The target is a translation initiation factor from Bacteroidota, possibly a single domain of it: MKKRPPSGMGGLVYSTNRATTTASNPATLPPQQQDLRIHLDRLKGNKEVTRIVGFVGKEADLEDLGRTLKSKCGVGGNTKDGVILLQGDHRDKVLAFIEKAKRRRQTRAPTA
The starting binder is an antibody Fv, its VH and VL each numbered sequentially from the first residue: VH: EVQLVESGGGLVQPGRSLKLSCLASGSSIEDYQMKWIRQAPGKGLEWVASIFSDGERTYYADTVKGRFTISRDNARNTLYLQMTSLRSEDTALYYCAAGTEWSADTESVFWGPGTVVTVSS VL: EIVLTQSPTTMAASPGEKVTLNCLASSSVDDITWYQQKSGASPKLWIYGASNLASGVPNRFSGSGSGTSYSLAISSMEAEDVATYYCLHKSNSGLETFGAGTKLELK
Every structure and every effect on binding described here is a computed estimate, and none has been tested by experiment.

The first variant makes four swaps in the starting design, which serves as the template: VH Phe52→Tyr + VH Asp54→Glu + VH Phe110→Ile + VL Asp30→Glu. In the template, Phe52 in CDR-H2 lies against target Asp64, and Asp54 in the same loop grazes Ser71. Phe110 in CDR-H3 rests on Thr107, while VL Asp30 in CDR-L1 only brushes Asn25 and Lys58. The variant is inferior by the score, so the template stands. Its modeled placement is too uncertain to read new contacts from, and since all four swaps are modest in chemistry, the loss can't be pinned on any one of them.

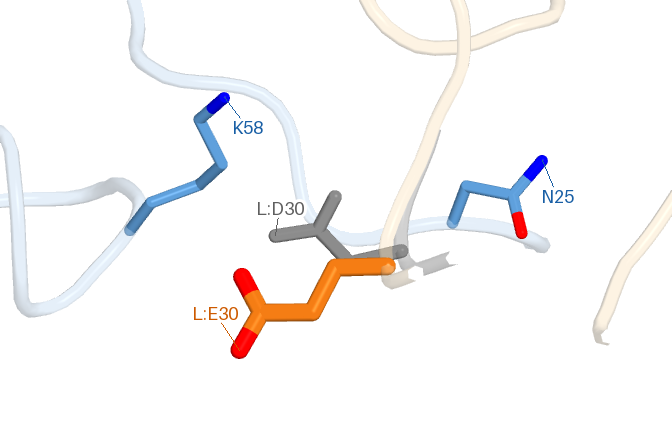
VL Asp30→Glu near target Asn25 and Lys58, with the old side chain in gray, the new one in orange and the target's residues in blue. Dashes in these pictures mark polar contacts in a single prediction; the text counts only contacts that most of the models share.

Next come VH Ser53→Glu + VH Glu101→Pro + VH Trp102→Phe + VH Ser103→Gly. Ser53, in CDR-H2, has only glancing contact with Thr68 and Lys72. The other three sit side by side in CDR-H3: Glu101 hydrogen-bonds to Thr68, Ser103 leans on Pro31, and Trp102 covers Pro31, Phe55, Asp64, Leu65, Phe97 and Ala101. In silico, this variant underperforms the template, which is kept. No reliable new contacts emerge. One plausible factor is that proline has no side-chain group to replace glutamate's hydrogen bond, but the other swaps may matter as much.

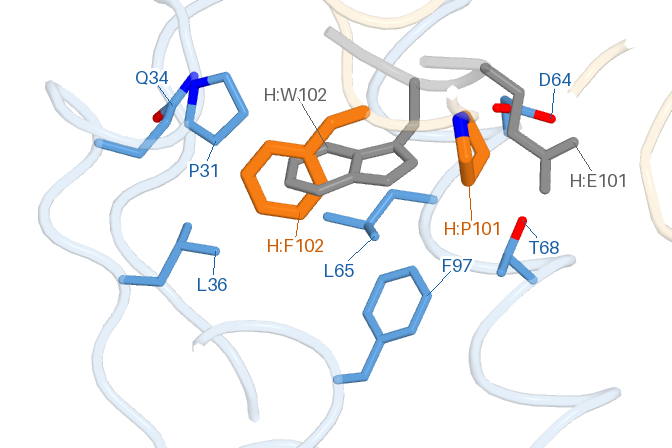
VH Trp102→Phe and VH Glu101→Pro, shown with target Pro31, Gln34, Leu36, Asp64, Leu65, Thr68 and Phe97.

VH Phe52→Tyr now appears by itself. The template's phenylalanine sits against Asp64, and the swap keeps the ring while adding a hydroxyl. By the score the variant is inferior, and phenylalanine stays. The model doesn't place the tyrosine dependably; perhaps the extra polar group is poorly accommodated there. This swap is therefore unfavorable even without its three companions from the first variant, whose own effects remain unknown.

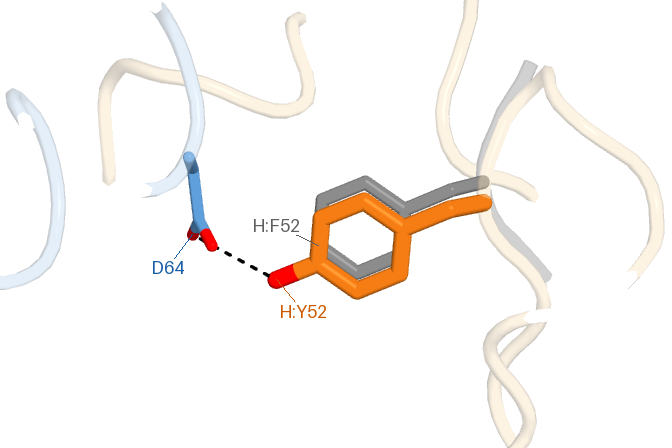
VH Phe52→Tyr beside target Asp64.

The fourth variant changes the light chain only: VL Lys90→Tyr, in CDR-L3. Lys90 makes no lasting contact with the target in the template. Even so, the variant underperforms in silico and is not carried forward. With no contact to lose and no trustworthy view of the tyrosine, the interface offers no explanation.

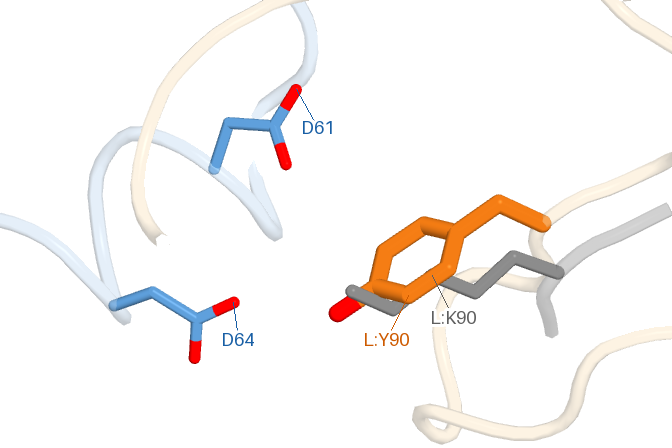
VL Lys90→Tyr, with target Asp61 and Asp64 drawn.

Four swaps follow: VH Phe52→Ile + VH Ser53→Glu + VH Val109→Thr + VL Tyr48→Asp. Phe52 and Ser53 have the contacts already described. Val109, in CDR-H3, skims Thr107, Arg108 and Ala109 of the target, and VL Tyr48, a framework residue, lies against Pro30. The variant is far inferior by the score, leaving the template unchanged. Its contacts can't be read with confidence. Two aromatic side chains disappear at once, which may contribute, though the data don't separate the four effects.

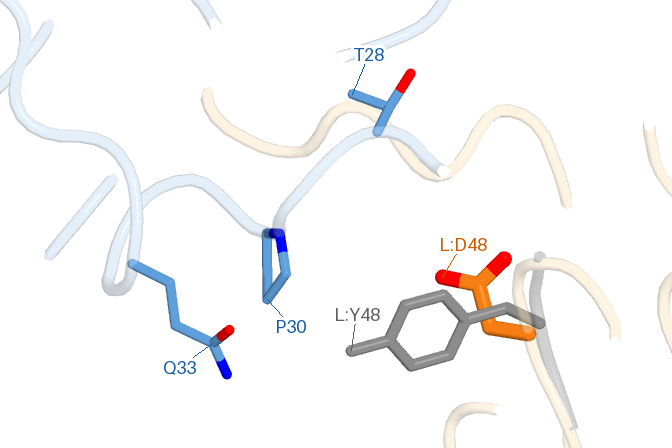
VL Tyr48→Asp, the variant laid onto the template's pose, with target Thr28, Pro30 and Gln33.

VL Tyr48→Lys takes up the same framework position alone. The template's tyrosine has its ring against Pro30; lysine offers a flexible, positively charged chain instead. The template outperforms this variant in silico and is retained. The lysine's position is unclear in the model, but losing an aromatic surface beside a proline is a reasonable suspect.

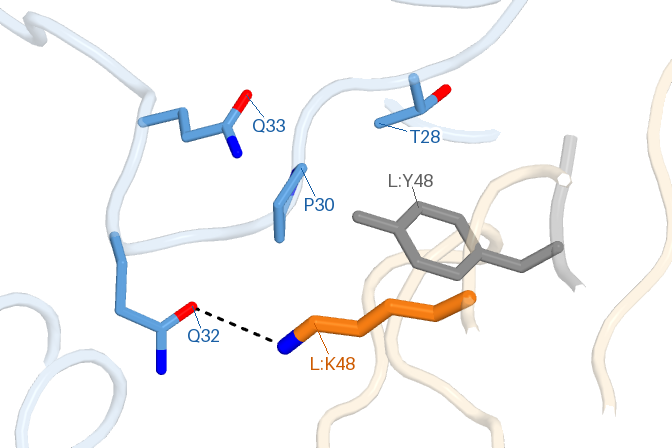
VL Tyr48→Lys near target Thr28, Pro30, Gln32 and Gln33.

In CDR-H3, VH Ser103→Tyr replaces a small side chain that touches Pro31 with a large aromatic one. This variant too is inferior by the score, and Ser103 remains. Where the tyrosine would settle is not resolved; its bulk may simply be hard to fit at this point in the loop.

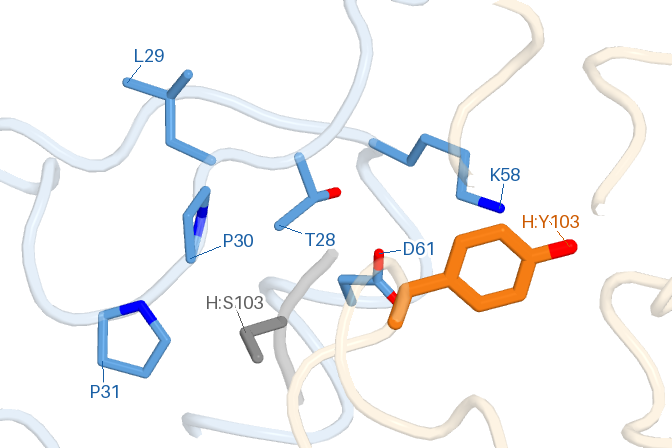
VH Ser103→Tyr, the variant laid onto the template's pose, with target Thr28, Leu29, Pro30, Pro31, Lys58 and Asp61.

The eighth variant combines VH Tyr32→Gln + VH Thr100→Tyr + VH Trp102→Ile + VH Phe110→Asp. Tyr32, in CDR-H1, rests on Arg104, and Thr100, in CDR-H3, lightly meets Pro31 and Arg104. Trp102 has its broad set of neighbors, and Phe110 its contact with Thr107. In silico the variant underperforms by a wide margin, and the template holds. No new contact is dependable. Three aromatic residues are removed from places where they touch the target, a likely shared cause that can't be divided among them.

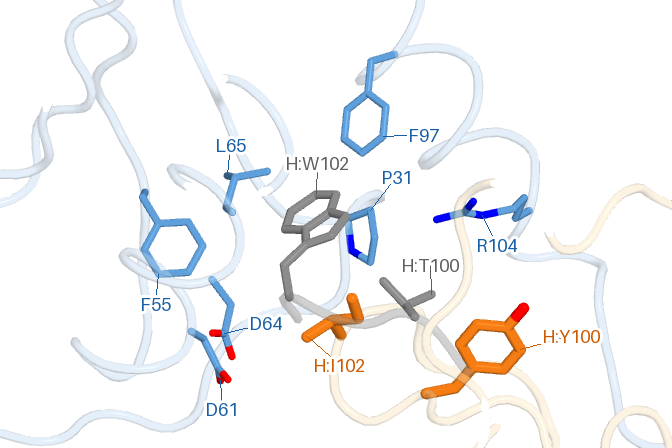
VH Trp102→Ile and VH Thr100→Tyr, the variant laid onto the template's pose, with target Pro31, Phe55, Asp61, Asp64, Leu65, Phe97 and Arg104.

VH Asp105→Ser is a single swap in CDR-H3, where the aspartate just reaches Pro30 and Pro31. The variant is superior by the score and becomes the new template. The modeled pose shifts, and Ser105 now lightly contacts Thr28 and Asp61. Removing a negative charge that could sit near the target's own Asp61 may help, though such slight contacts make this a tentative reading.

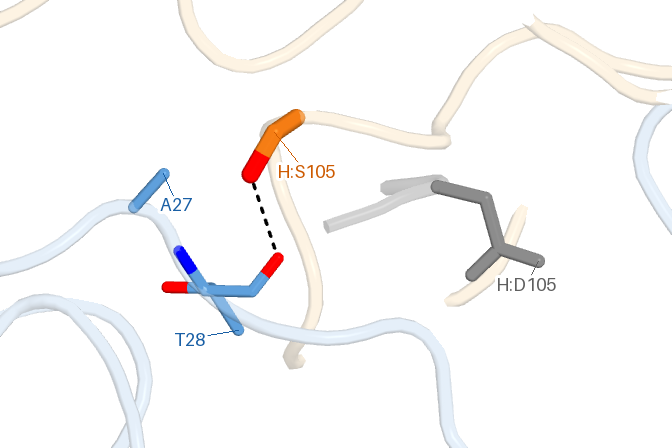
VH Asp105→Ser, the old binder laid onto the new pose, with target Ala27 and Thr28.

On this updated template, the next variant carries VH Glu30→Asp + VH Thr58→Lys + VH Glu101→Pro + VH Ser105→Asp. Glu30, in CDR-H1, pairs with Lys100 through a salt bridge, and its backbone hydrogen-bonds to Lys72. Thr58, in CDR-H2, has no steady contact. Glu101 hydrogen-bonds to Thr68 and lies against it, and Ser105 is the residue just introduced. The variant is far inferior by the score, so none of its swaps is kept. Its new contacts are not defined. Restoring aspartate at 105 fits the loss, as does removing Glu101's polar side chain, but neither is isolated.

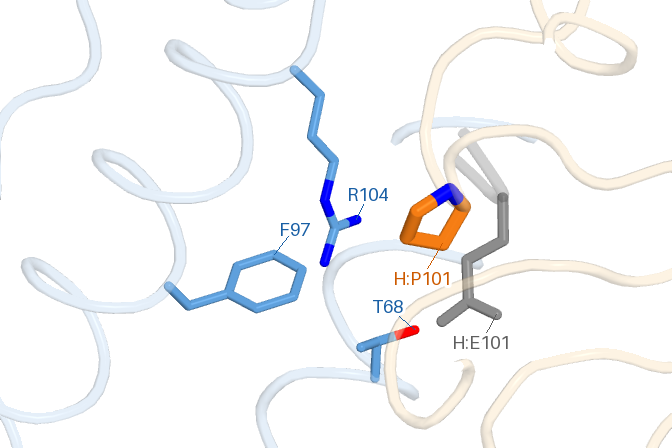
VH Glu101→Pro near target Thr68, Phe97 and Arg104.

VH Trp102→Phe is now made alone. In the current template the tryptophan spans Pro31, Phe55, Asp64, Leu65 and Phe97. The variant underperforms the template heavily in silico, and Trp102 stays. The phenylalanine has no dependable placement, but it is a smaller aromatic that probably can't cover the same surface.

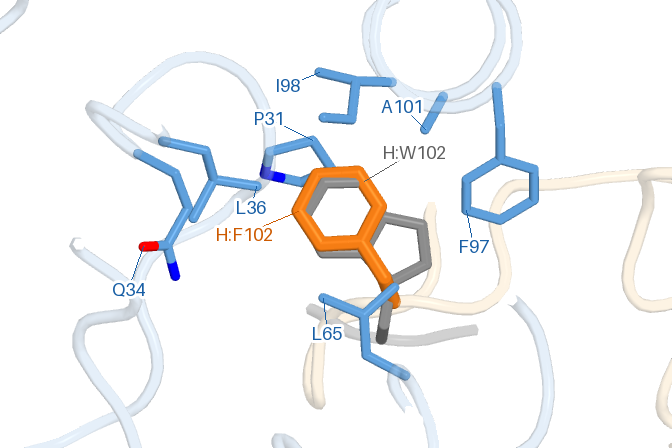
VH Trp102→Phe, with target Pro31, Gln34, Leu36, Leu65, Phe97, Ile98 and Ala101.

Another group of four is VH Asp31→Ser + VH Thr100→Ile + VL Tyr48→Asn + VL Ser93→Lys. Asp31, in CDR-H1, forms salt bridges with Lys72, Lys100 and Arg104 and also lies against Phe97. Thr100 has slight contact with Pro31 and Arg104, VL Tyr48 touches Pro30, and VL Ser93 in CDR-L3 has no steady partner. By the score this variant is far inferior, and the template is unchanged. The new side chains can't be located reliably. Uncharged serine cannot form Asp31's salt bridges, a probable but unisolated part of the loss.

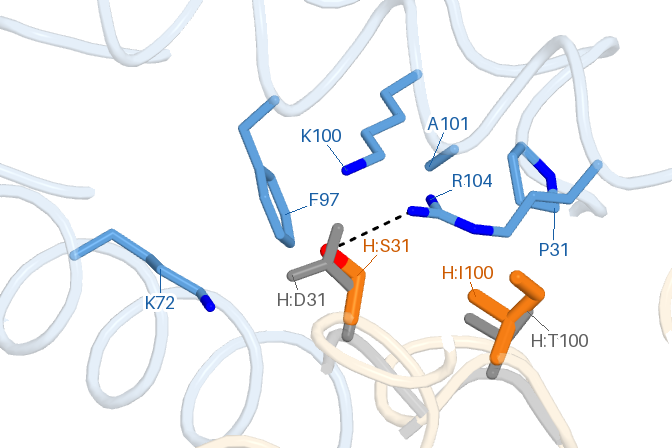
VH Asp31→Ser and VH Thr100→Ile, with target Pro31, Lys72, Phe97, Lys100, Ala101 and Arg104.

The following variant joins VH Ser27→Asp + VH Thr100→Glu + VL Ser27→Glu + VL Ser55→Trp. Neither Ser27, one in CDR-H1 and the other in CDR-L1, has a steady target contact. Thr100 lightly touches Pro31 and Arg104, and VL Ser55, in CDR-L2, does the same with Thr107 and Arg108. The variant far outperforms the template in silico and replaces it. VH Glu100 now forms a salt bridge with Arg104 and rests on Pro31, while VH Asp27 comes near Arg104. VL Glu27 still lacks a steady contact, and VL Trp55 still only grazes its two neighbors. The pose also shifts, and VH Arg57 gains a side-chain hydrogen bond to the backbone of Asp64. Added negative charge near Arg104 is a sensible explanation, but the four swaps were never separated.

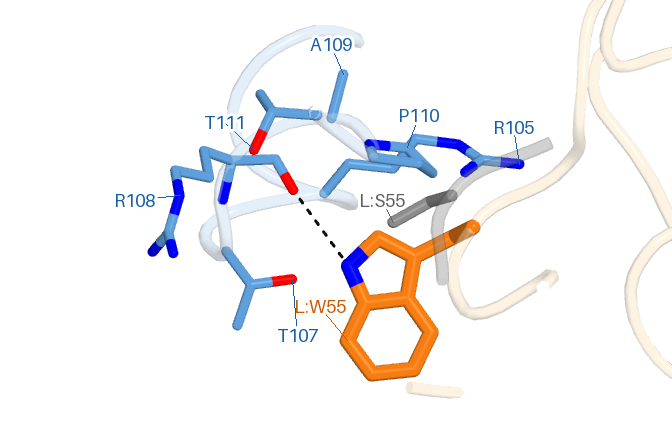
VL Ser55→Trp, with target Arg105, Thr107, Arg108, Ala109, Pro110 and Thr111.

From this new template, VL Asp31→Trp alters CDR-L1, where the aspartate forms a salt bridge with Lys58. The variant is far inferior by the score, and Asp31 is retained. The tryptophan's contacts are uncertain, but it carries no charge with which to replace that bridge.

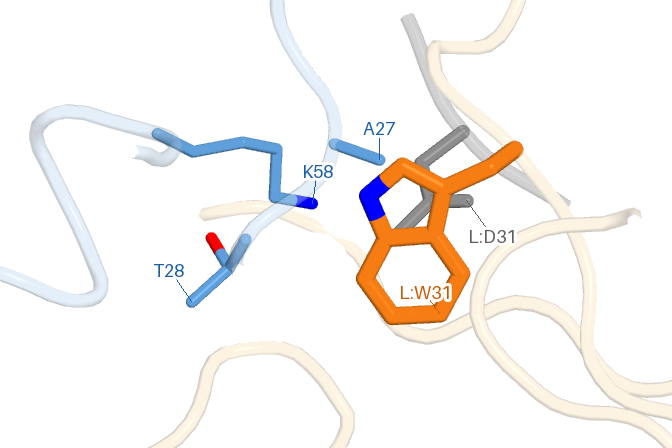
VL Asp31→Trp near target Ala27, Thr28 and Lys58.

VH Ser105→Thr + VL Tyr48→Lys + VL Gly49→Leu + VL Asn52→His come next. In the present template Ser105 grazes Pro30, Tyr48 grazes Thr28 and Pro30, and both Gly49 and Asn52, in CDR-L2, graze Ala27. In silico, the variant falls far short of the template and is set aside. This time its contacts are legible: Lys48 lies against Thr107, Leu49 against Thr28 and Pro30, and His52 against Pro110, while Thr105 brushes Asp61. The pose shifts, and VH Trp102 picks up Gln34, Leu36 and Ala101. However, VL Asp31 loses its salt bridge with Lys58, which may outweigh the added contacts.

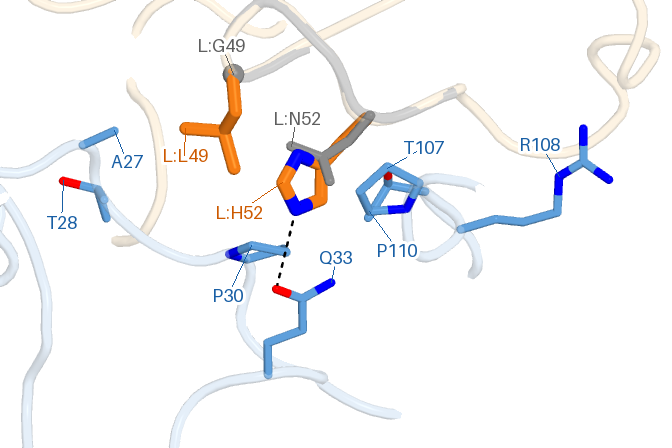
VL Asn52→His and VL Gly49→Leu, the old binder laid onto the new pose, with target Ala27, Thr28, Pro30, Gln33, Thr107, Arg108 and Pro110.

The last variant contains VH Arg57→Ser + VH Glu101→Ile + VH Ser103→Gly + VL Trp55→Ser. Arg57, in CDR-H2, has a salt bridge with Asp64, a hydrogen bond to that residue's backbone, another to Thr68, and contact with Arg67. Glu101 bonds to Thr68, Ser103 skims several residues from Thr28 to Pro31 as well as Asp61, and Trp55 grazes Thr107 and Arg108. The variant is far inferior by the score, and the template survives. Its interface can't be read reliably, but serine cannot replace arginine's charge against Asp64, a likely contributor among four changes.

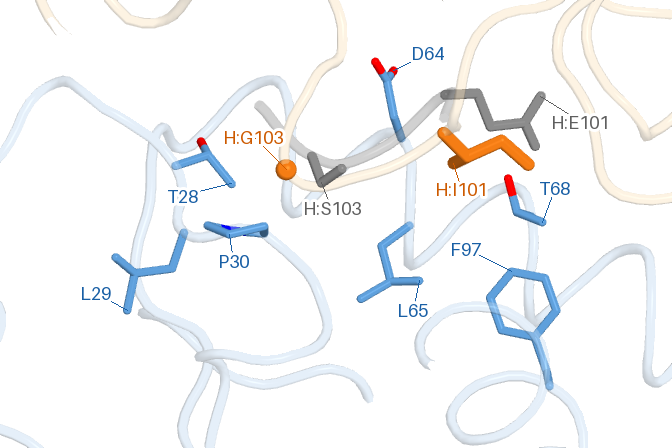
VH Glu101→Ile and VH Ser103→Gly, with target Thr28, Leu29, Pro30, Asp64, Leu65, Thr68 and Phe97.

The overall best is therefore the starting design with VH Asp105→Ser, followed by VH Ser27→Asp + VH Thr100→Glu + VL Ser27→Glu + VL Ser55→Trp. It is predicted to be far superior to the start, with moderate confidence in its modeled interface: VH: EVQLVESGGGLVQPGRSLKLSCLASGDSIEDYQMKWIRQAPGKGLEWVASIFSDGERTYYADTVKGRFTISRDNARNTLYLQMTSLRSEDTALYYCAAGEEWSASTESVFWGPGTVVTVSS VL: EIVLTQSPTTMAASPGEKVTLNCLASESVDDITWYQQKSGASPKLWIYGASNLAWGVPNRFSGSGSGTSYSLAISSMEAEDVATYYCLHKSNSGLETFGAGTKLELK

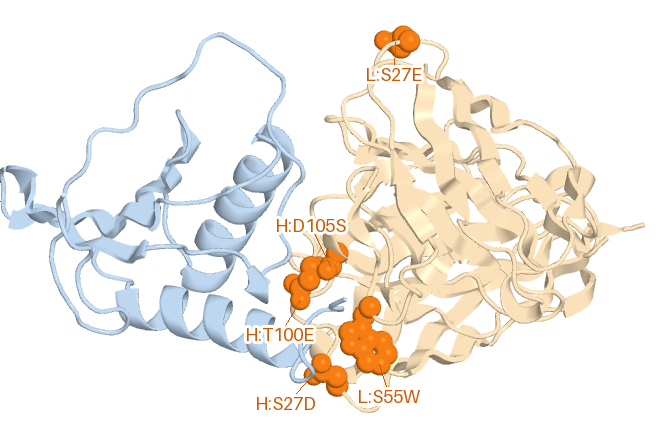
The whole final complex, with the target in pale blue, the binder in pale orange and the side chains that differ from the start as orange spheres.

For this target, the predictions favor acidic side chains facing its basic patch. VH Glu30, Asp31 and Glu100 together engage Lys72, Lys100 and Arg104, and VL Asp31 pairs with Lys58. Only the last of these is backed by a swap made alone; the evidence for the others comes from groups. Where the target is itself acidic, at Asp64, a basic residue suits, as VH Arg57 suggests.

At the center, VH Trp102 has the clearest support: phenylalanine alone costs a great deal, and the groups containing phenylalanine or isoleucine also lose. Phenylalanine is favored at VH 52 over tyrosine, and tyrosine at VL 48 over lysine, each in a direct comparison. VH Glu101 appears useful for its polar contact with Thr68, since groups replacing it with proline or isoleucine all lose.

The predictions advise against a bulky tyrosine at VH 103 and against aspartate at VH 105, where serine does better. They also favor keeping VL Lys90 over tyrosine, for reasons the contacts don't reveal. The benefit of the final four-swap group should be treated as shared until its members are examined separately.